# Side-chain swaps in a minibinder against a mycobacterial PH domain-containing protein

The target is a PH domain-containing protein from Mycobacterium.

Target sequence: MRCAQWEHGGRVVRHDRAATTDGGSSVVEEDVVVRLDTAQPDQPVGVHFGRHAAIYLLERDDPQFAAWLAVLQRSLDEGTPVRFAYAVAGPRLTLVEPAD

Starting minibinder: SVYIINAYAIPKELDGKTLYAFSFIGDDGQYYFVNVVRDNKTDELTAYLYDRYGDEIDADFEVYQDGDYFEIYVYLN

Backbone model:
């Protein structure tokens, strides 16, 4: 099995490194929602934006879930822009608001 | 498994580096997140893979860039 031959670490996912600061950083963007992946209730909602290549995640246990989903759904339905933020080291949404 | 990303990306300038962000859905149905980071001083590209929780996953990459367009091969166990 070649898995054991990976130089690094196909062995271990590491998230306790001293330099694990990426998860705390946020980036603010603006775009229009073109697709929402909502079909699997045990998964976060996958948010696809028209100009951004990444798929951003809205966690279902987020206190803002219902409010942010409504903003994203409106953007999908009406083509209106959304201002959003996300953690650099992962695709979790940390802010969603109308940009119009 | 090998995953291929072909996409335009919006560059984001952050602390002397340029960040490009991408995603794919793996064969396991899970979301994965790829960052490509350019050091603006050295022009060196480095790639990173994260799971949906933000935990870094070990992978190998081939990254080809033309302007803001990328072709990325992600070699994931």
């Amino acid at each position: 099995m070649r898995c054991a031959q990976w130089e690094h670490g196909g062995r271990v996912v590491r998230h306790d490194r001293a330099a694990t600061t990426d998860g705390g950083s946020s980036v603010v963007e603006e775009d229009v929602v073109v697709r929402l992946d909502t079909a699997q209730p045990d998964q976060p909602v996958g948010v696809h934006f028209g100009r951004h290549a990444a798929i951003y995640l809205l966690e279902r246990d987020d206190p803002q879930f219902a409010a942010w989903l409504a903003v994203l759904q409106r953007s999908l339905d009406e083509g209106t822009p959304v201002r959003f933020a996300y953690a650099v080291a992962g695709p979790r949404l940390t802010l969603v608001e109308p940009a119009d | 498994s090998v995953y291929i990303i072909n996409a335009y990306a919006i560059p984001k300038e952050l602390d002397g580096k340029t960040l490009y962000a991408f995603s794919f859905i793996g064969d396991d149905g899970q979301y994965y997140f790829v960052n490509v980071v350019r050091d603006n001083k050295t022009d060196e590209l480095t790639a990173y893979l994260y799971d949906r929780y933000g935990d870094e996953i070990d992978a190998d990459f081939e990254v080809y860039q033309d302007g803001d367009y990328f072709e990325i091969y992600v070699y994931l166990n």

All structures and binding outcomes below are computational estimates, and none has been measured.

## Round 1: Leu76Glu

The Leu76Glu variant is predicted to bind less tightly than the starting design, which remains the reference, the best design so far. Binder position 76, in the last strand, makes no lasting contact with the target as either leucine or glutamate. Elsewhere, binder Phe33 trades target Ala54 and Gly90 for Ile55 and Leu57. Replacing a hydrophobic side chain with a charged one may disturb the binder's own fold, but direct contacts do not explain the loss.

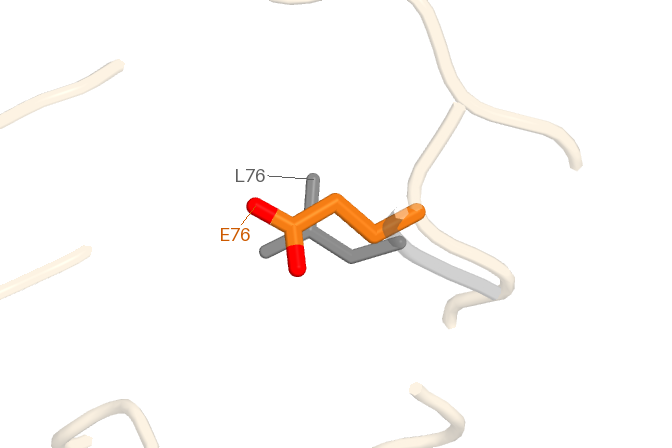
Leu76Glu is shown with the old side chain in gray and the new in orange; target residues, blue in other close-ups, are too distant to appear. These views use one predicted model apiece and draw its polar contacts as dashes; the text follows the consensus of the predictions, so the two can differ.

## Round 2: Val2Leu

With Val2Leu in place, predicted binding is about the same as for the reference. Neither side chain engages the target from this site in the binder's first strand, and the swap preserves hydrophobic character, which plausibly explains the tolerance. Val2 is kept.

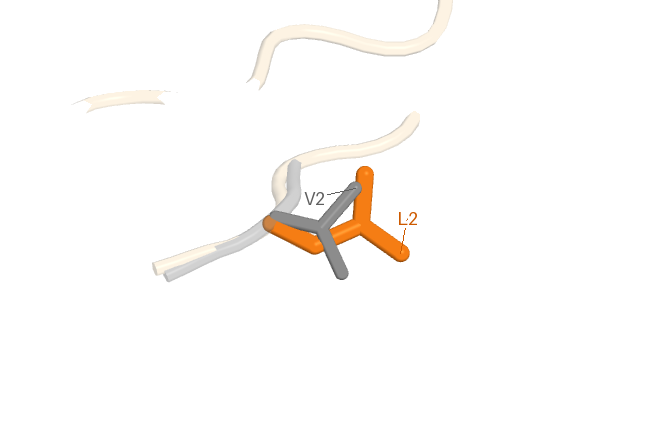
Val2Leu is shown with no target residue close enough to draw.

## Round 3: Ala21Pro

Ala21Pro improves predicted binding and is carried forward. Alanine, in the binder's third strand, grazes target Ala53, Ala54 and Tyr56; proline keeps these light contacts and also reaches target Tyr86. The binder settles differently, bringing its Phe33 against that same tyrosine. Proline's compact ring restricts the backbone and may favor a local shape that suits this aromatic patch.

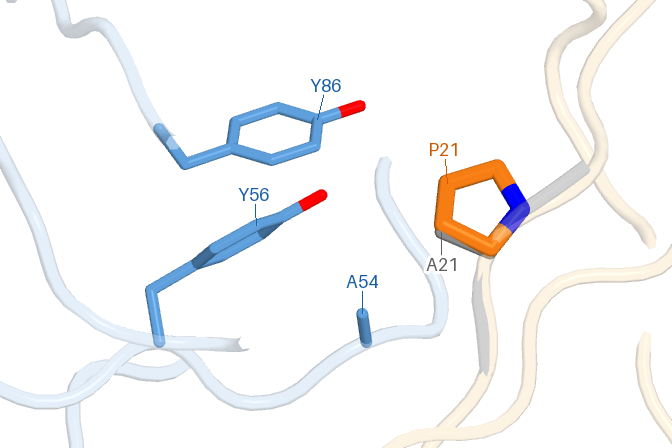
Ala21Pro is shown beside target Ala54, Tyr56 and Tyr86.

## Round 4: Ala59Leu

Ala59Leu is expected to weaken the complex and is set aside. The alanine, in a binder loop, has no persistent target partner, while leucine just reaches target His15. Binder Leu45 and Tyr48 gain contacts with target Arg11 and Ala19, respectively, but binder Phe33 leaves target Ala54 and Tyr86 for Leu57. The extra bulk may therefore exchange useful packing for less valuable contacts.

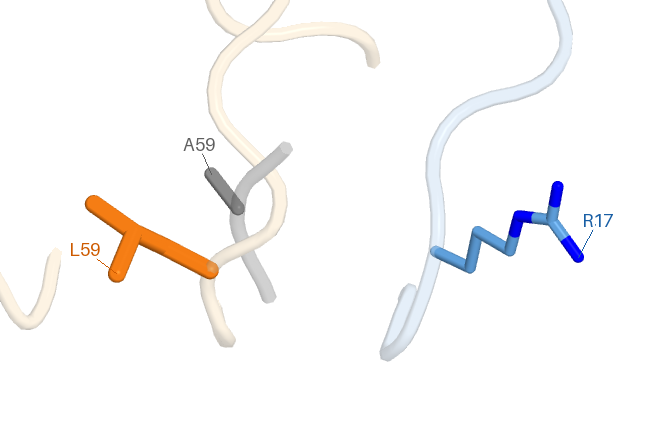
Ala59Leu is shown near target Arg17.

## Round 5: Ser23Phe

Against the target, the Ser23Phe variant is predicted to perform far worse than the reference, so Ser23 stays. This serine, in the binder's third strand, fits against target Ala54 and Ile55 and hydrogen-bonds to the Ile55 backbone. With phenylalanine, no reliable bound arrangement emerges, so its contacts cannot be described. A large ring with no hydroxyl probably cannot replace a small polar group lying so close to the target's main chain.

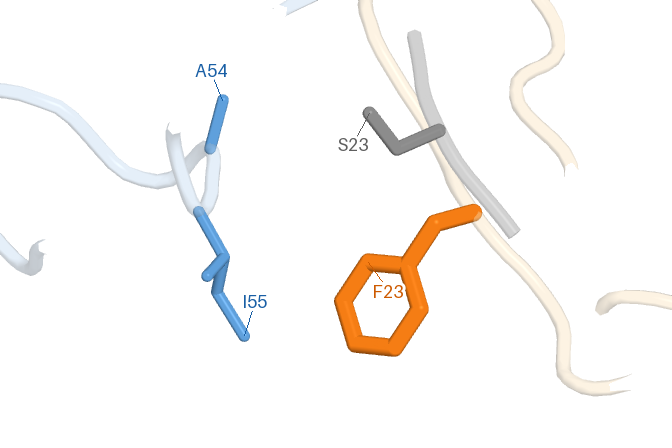
Ser23Phe is shown with target Ala54 and Ile55.

## Round 6: Ile10Glu + Asn35Leu

Prediction places Ile10Glu + Asn35Leu above the reference, and both swaps join Pro21 in the new reference. In a binder loop, Ile10 rests against target Arg51 and His52; glutamate keeps the histidine contact and forms a salt bridge with the arginine. In the binder's fourth strand, Asn35 hydrogen-bonds to the backbone of target Val88, whereas leucine only brushes that valine. The binder also repositions. Pairing opposite charges and placing a hydrophobic group beside valine are both plausible benefits, but this round cannot separate them.

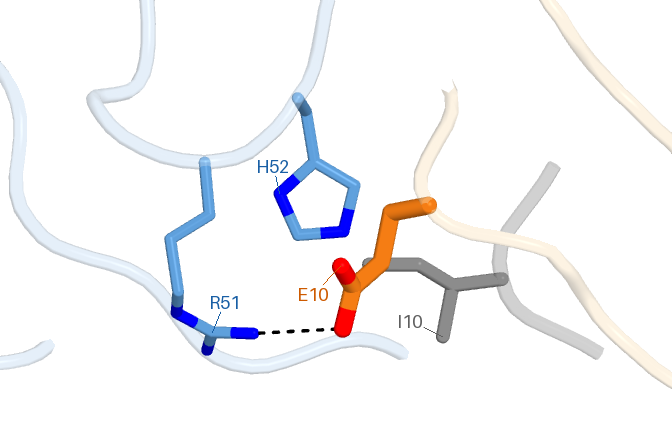
Ile10Glu is shown with target Arg51 and His52.

## Round 7: Phe22Asp + Tyr48Phe

The complex with the Phe22Asp + Tyr48Phe variant is modelled as less tight than the reference complex, and neither swap is kept. Binder Phe22, in the third strand, lies against target Ala53, while aspartate only skims target Ala53 and Ala54, which offer no partner for its charge. Binder Tyr48, in the fifth strand, meets target Val12 and His15; without the hydroxyl, the ring has only a glancing contact with target Asp16. Packing thins at both sites as the binder moves, so either swap could be responsible.

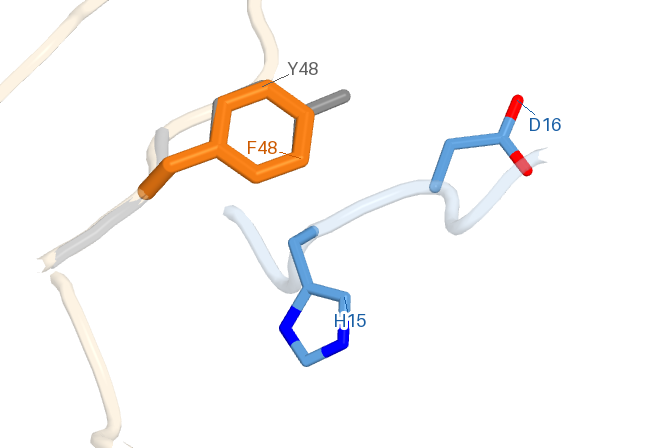
Tyr48Phe is shown beside target His15 and Asp16.

## Round 8: Glu10Leu

With Glu10Leu in place, computed binding roughly matches the reference, which retains Glu10. Leucine gives up the salt bridge to target Arg51 but stays against target His52 as the binder adjusts. The charge pair thus appears dispensable, perhaps because an exposed salt bridge gains little over the hydration it displaces. This cautions against crediting round 6 to that bridge alone.

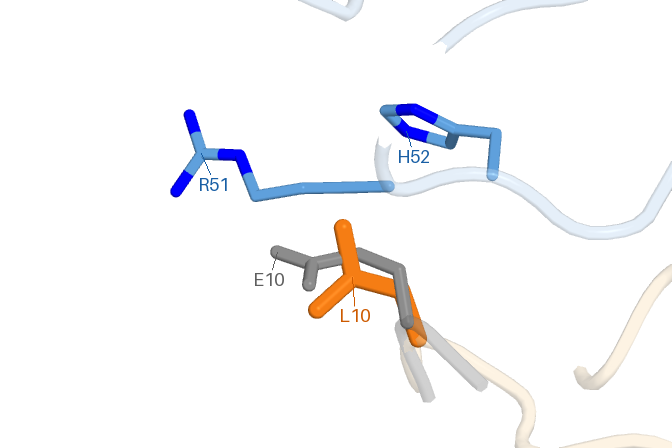
Glu10Leu is shown with target Arg51 and His52.

## Round 9: Ala59Arg

Ala59Arg greatly weakens predicted binding and is discarded. In the current reference, binder Ala59 lightly contacts target Gly10 and Arg11. Arginine instead grazes target His15, and the displaced binder loses the contact between its Phe22 and target Ala53. Since leucine also fares poorly here, size is a likelier problem than charge alone.

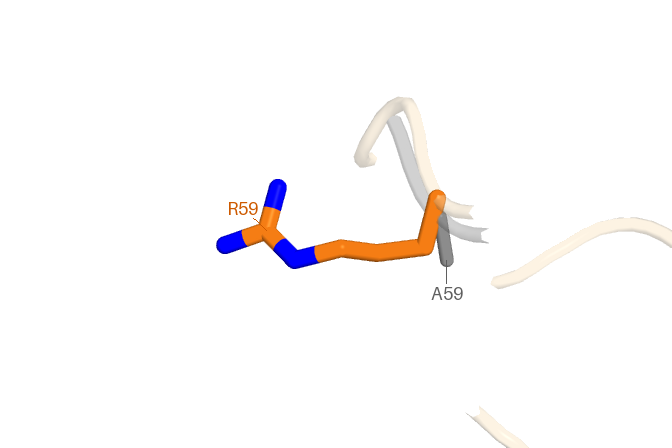
Ala59Arg is shown with no target residue within drawing range.

## Round 10: Glu10Val + Pro21Met

Glu10Val + Pro21Met is expected to weaken the complex severely, and the reference stands. Valine at binder position 10 loses both the salt bridge to target Arg51 and the contact with target His52, leaving only a faint touch on the arginine. Methionine presses against target Tyr86, but the binder reorients and its Phe22 leaves target Ala53. Valine's short reach and methionine's flexible bulk may both contribute.

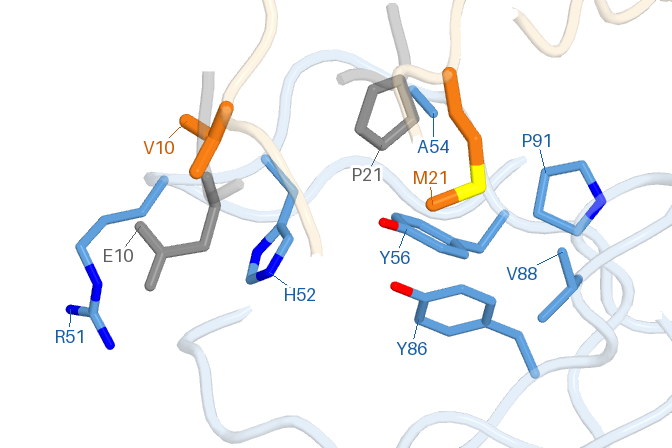
Glu10Val + Pro21Met is shown among target residues including Arg51, His52, Tyr56 and Tyr86.

## Round 11: Pro21Leu

The Pro21Leu variant performs far worse than the reference in the predictions, so proline is retained. Leucine makes fuller contacts than proline does, lying against target Ala54, Tyr86 and Pro91. However, the binder changes position, and its Arg52 loses a salt bridge to target Glu59. Together with the methionine variant, this suggests that a larger residue at binder position 21 gains local packing at the expense of the wider fit.

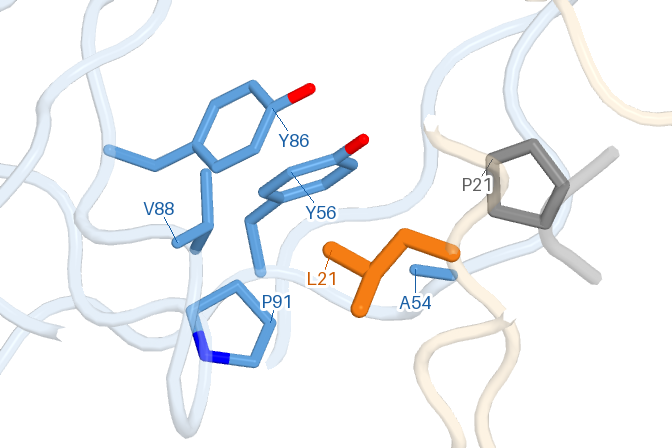
Pro21Leu is shown with target Ala54, Tyr56, Tyr86, Val88 and Pro91.

## Round 12: Leu35Arg

The computed result places Leu35Arg far below the reference, and Leu35 stays. Arginine replaces leucine's light contact with target Val88 by a hydrogen bond to its backbone, much as the original asparagine had. The binder moves, gaining a salt bridge from its Asp58 to target Arg17, while its Glu10 and Tyr50 part from target His52 and Gly90, respectively. The new polar contacts apparently do not repay the cost of accommodating a long, charged side chain beside a hydrophobic patch.

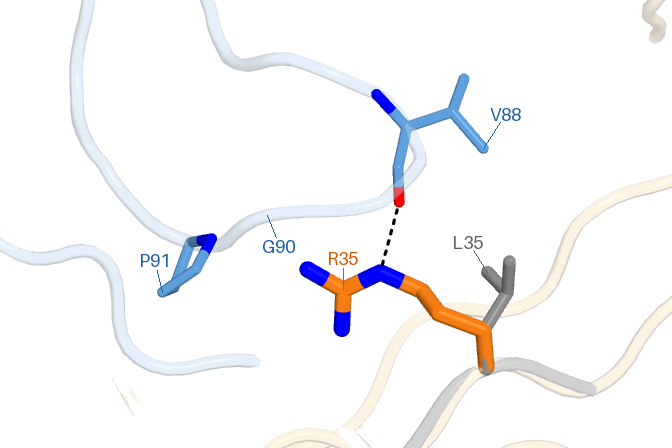
Leu35Arg is shown beside target Val88, Gly90 and Pro91.

## Round 13: Glu10Leu + Glu44Asp

The Glu10Leu + Glu44Asp variant is predicted to bind about as tightly as the reference and is not adopted. Leucine again removes the salt bridge, this time resting against both target Arg51 and His52. Binder position 44, in the fifth strand, has no consistent target contact with either acidic residue. The result agrees with round 8, suggesting that nonpolar contact can substitute for charge pairing at binder position 10.

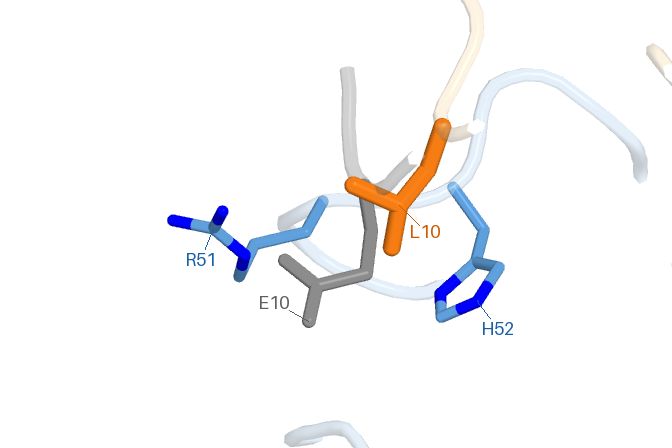
Glu10Leu is shown next to target Arg51 and His52.

## Round 14: Gly54Asn

With Gly54Asn in place, predicted binding is far stronger, and this variant becomes the reference. Glycine, in a binder loop, only skims target Ala89 and Gly90. Asparagine nestles against target Ala89, Gly90 and Arg92 and hydrogen-bonds to the Arg92 backbone. As the binder resettles, its Tyr31 gains contact with target Pro44 and its Phe33 with target Tyr56. A short amide is well suited to exposed main-chain groups, and it probably anchors the binder to this target loop.

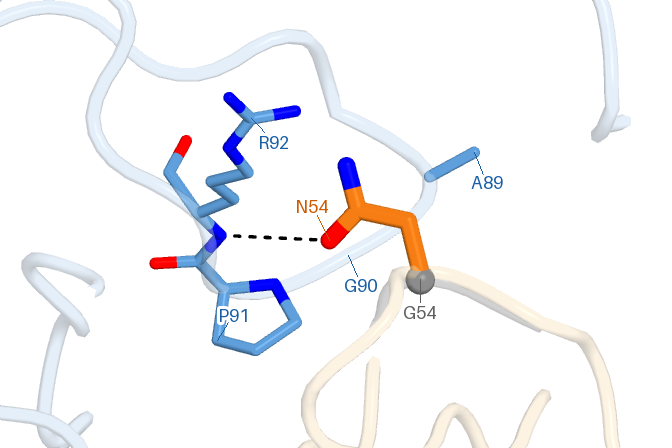
Gly54Asn is shown with target Ala89, Gly90, Pro91 and Arg92.

## Round 15: Asn54Ser + Glu56Ser

Asn54Ser + Glu56Ser sharply weakens modelled binding and is dropped. Binder Ser54 hydrogen-bonds to the backbone of target Ala89 instead of Arg92 and lacks asparagine's broader packing. In the same binder loop, Glu56 lies against target Arg17, which serine scarcely reaches. Binder Tyr50 also loses target Gly90. Both serines may be too short, although their separate costs are unknown.

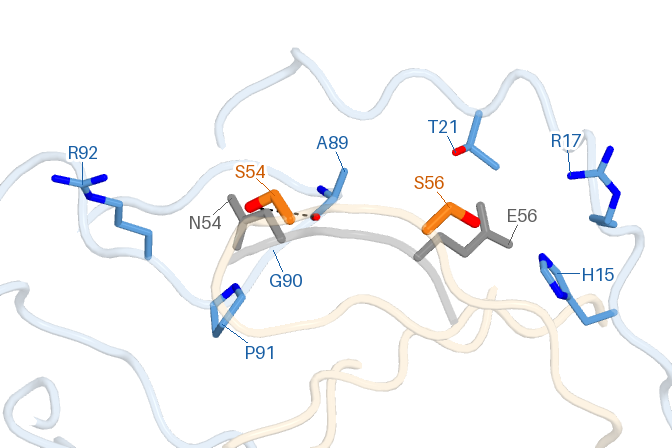
Asn54Ser + Glu56Ser is shown among target residues including Arg17, Ala89, Gly90 and Arg92.

## Round 16: Lys12Ile + Asn54Tyr

Lys12Ile + Asn54Tyr is expected to leave the complex much weaker, and neither swap is retained. Lys12, in the binder's second strand, contacts target Val27 and Glu29 and hydrogen-bonds to the backbone of target Val28; isoleucine keeps only the Val27 contact. Binder Tyr54 extends to target Leu57 and hydrogen-bonds to target Glu59, but forfeits the bond to the target Arg92 backbone. The binder also moves, breaking the salt bridge between its Glu10 and target Arg51. The lost backbone bonds are a plausible cause, though neither swap is tested alone.

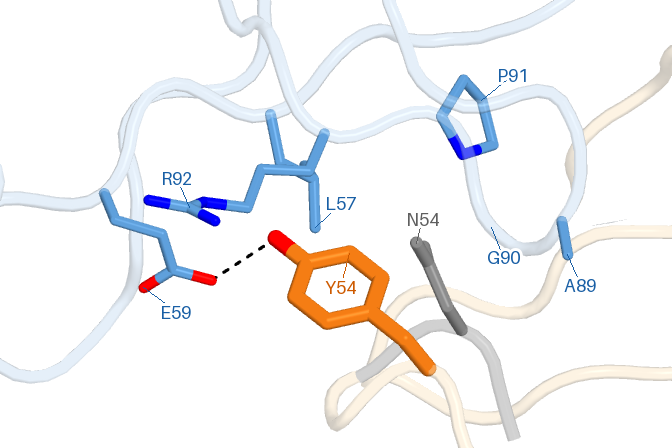
Asn54Tyr is shown among target residues including Leu57, Glu59, Gly90 and Arg92.

## Round 17: Leu49Ala

The Leu49Ala variant is predicted to perform on par with the reference, which keeps Leu49. Neither side chain engages the target from this site in the binder's fifth strand. Because strand residues alternate faces, it probably points away from the surface that binder Tyr48 and Tyr50 present. A new hydrogen bond between binder Gln30 and target Gln43 brings no evident benefit.

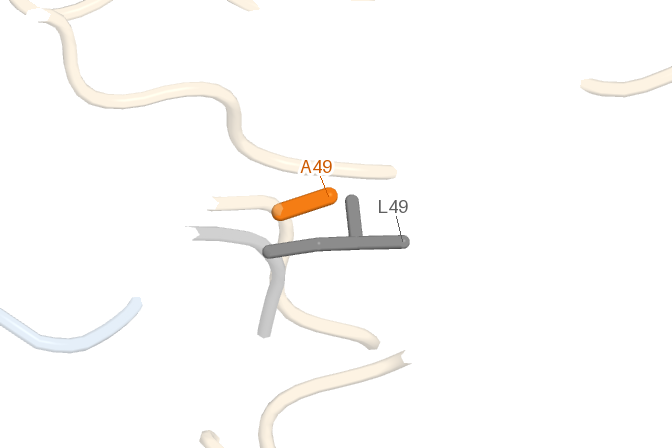
Leu49Ala is shown with no target residue near enough to appear.

## The best design and what the target favors

The best design is the round 14 variant, Ile10Glu + Ala21Pro + Asn35Leu + Gly54Asn. It is predicted to bind far better than the starting design, and its interface is modelled with confidence.

Final sequence: SVYIINAYAEPKELDGKTLYPFSFIGDDGQYYFVLVVRDNKTDELTAYLYDRYNDEIDADFEVYQDGDYFEIYVYLN

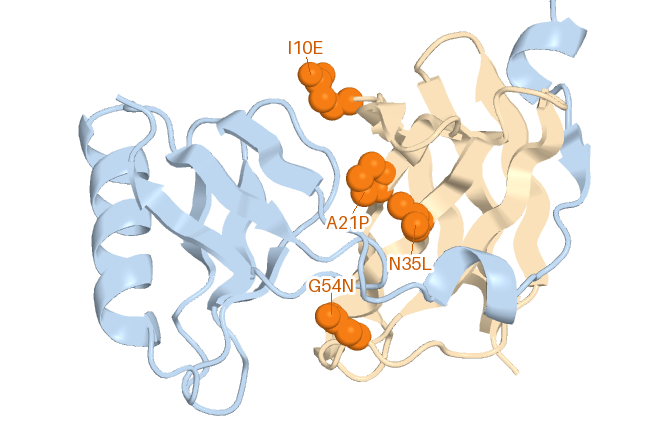
The final complex is shown with the target in pale blue, the binder in pale orange and the side chains that differ from the start as orange spheres.

The predictions favor a binder that combines short polar side chains reaching the target's backbone with aromatic packing. Binder Ser23 bonds to target Ile55 and binder Asn54 to target Arg92, and single swaps support both choices. Binder Lys12 makes a similar bond to target Val28, though its value is less certain. Among the binder's aromatics, Phe22 covers target Ala53, Tyr48 meets target His15, Tyr31 bonds to target Asp37 while lying over Ile55 and Leu57, and Phe33 and Tyr50 cover the target surface from Tyr86 to Pro91. Binder Arg52 pairs with target Glu59. The roles of binder Tyr31, Phe33, Tyr50 and Arg52 rest on modelled contacts alone, since none is swapped.

Elsewhere on the binder, the predictions favor compact proline at position 21, leucine over arginine at 35 and small alanine at 59, while position 10 accepts glutamate or leucine. They argue against bulk at 21, 23 and 59 and against the charges tried at 35 and 76. Added contacts are not sufficient in themselves, as several variants gain them yet are predicted to bind worse.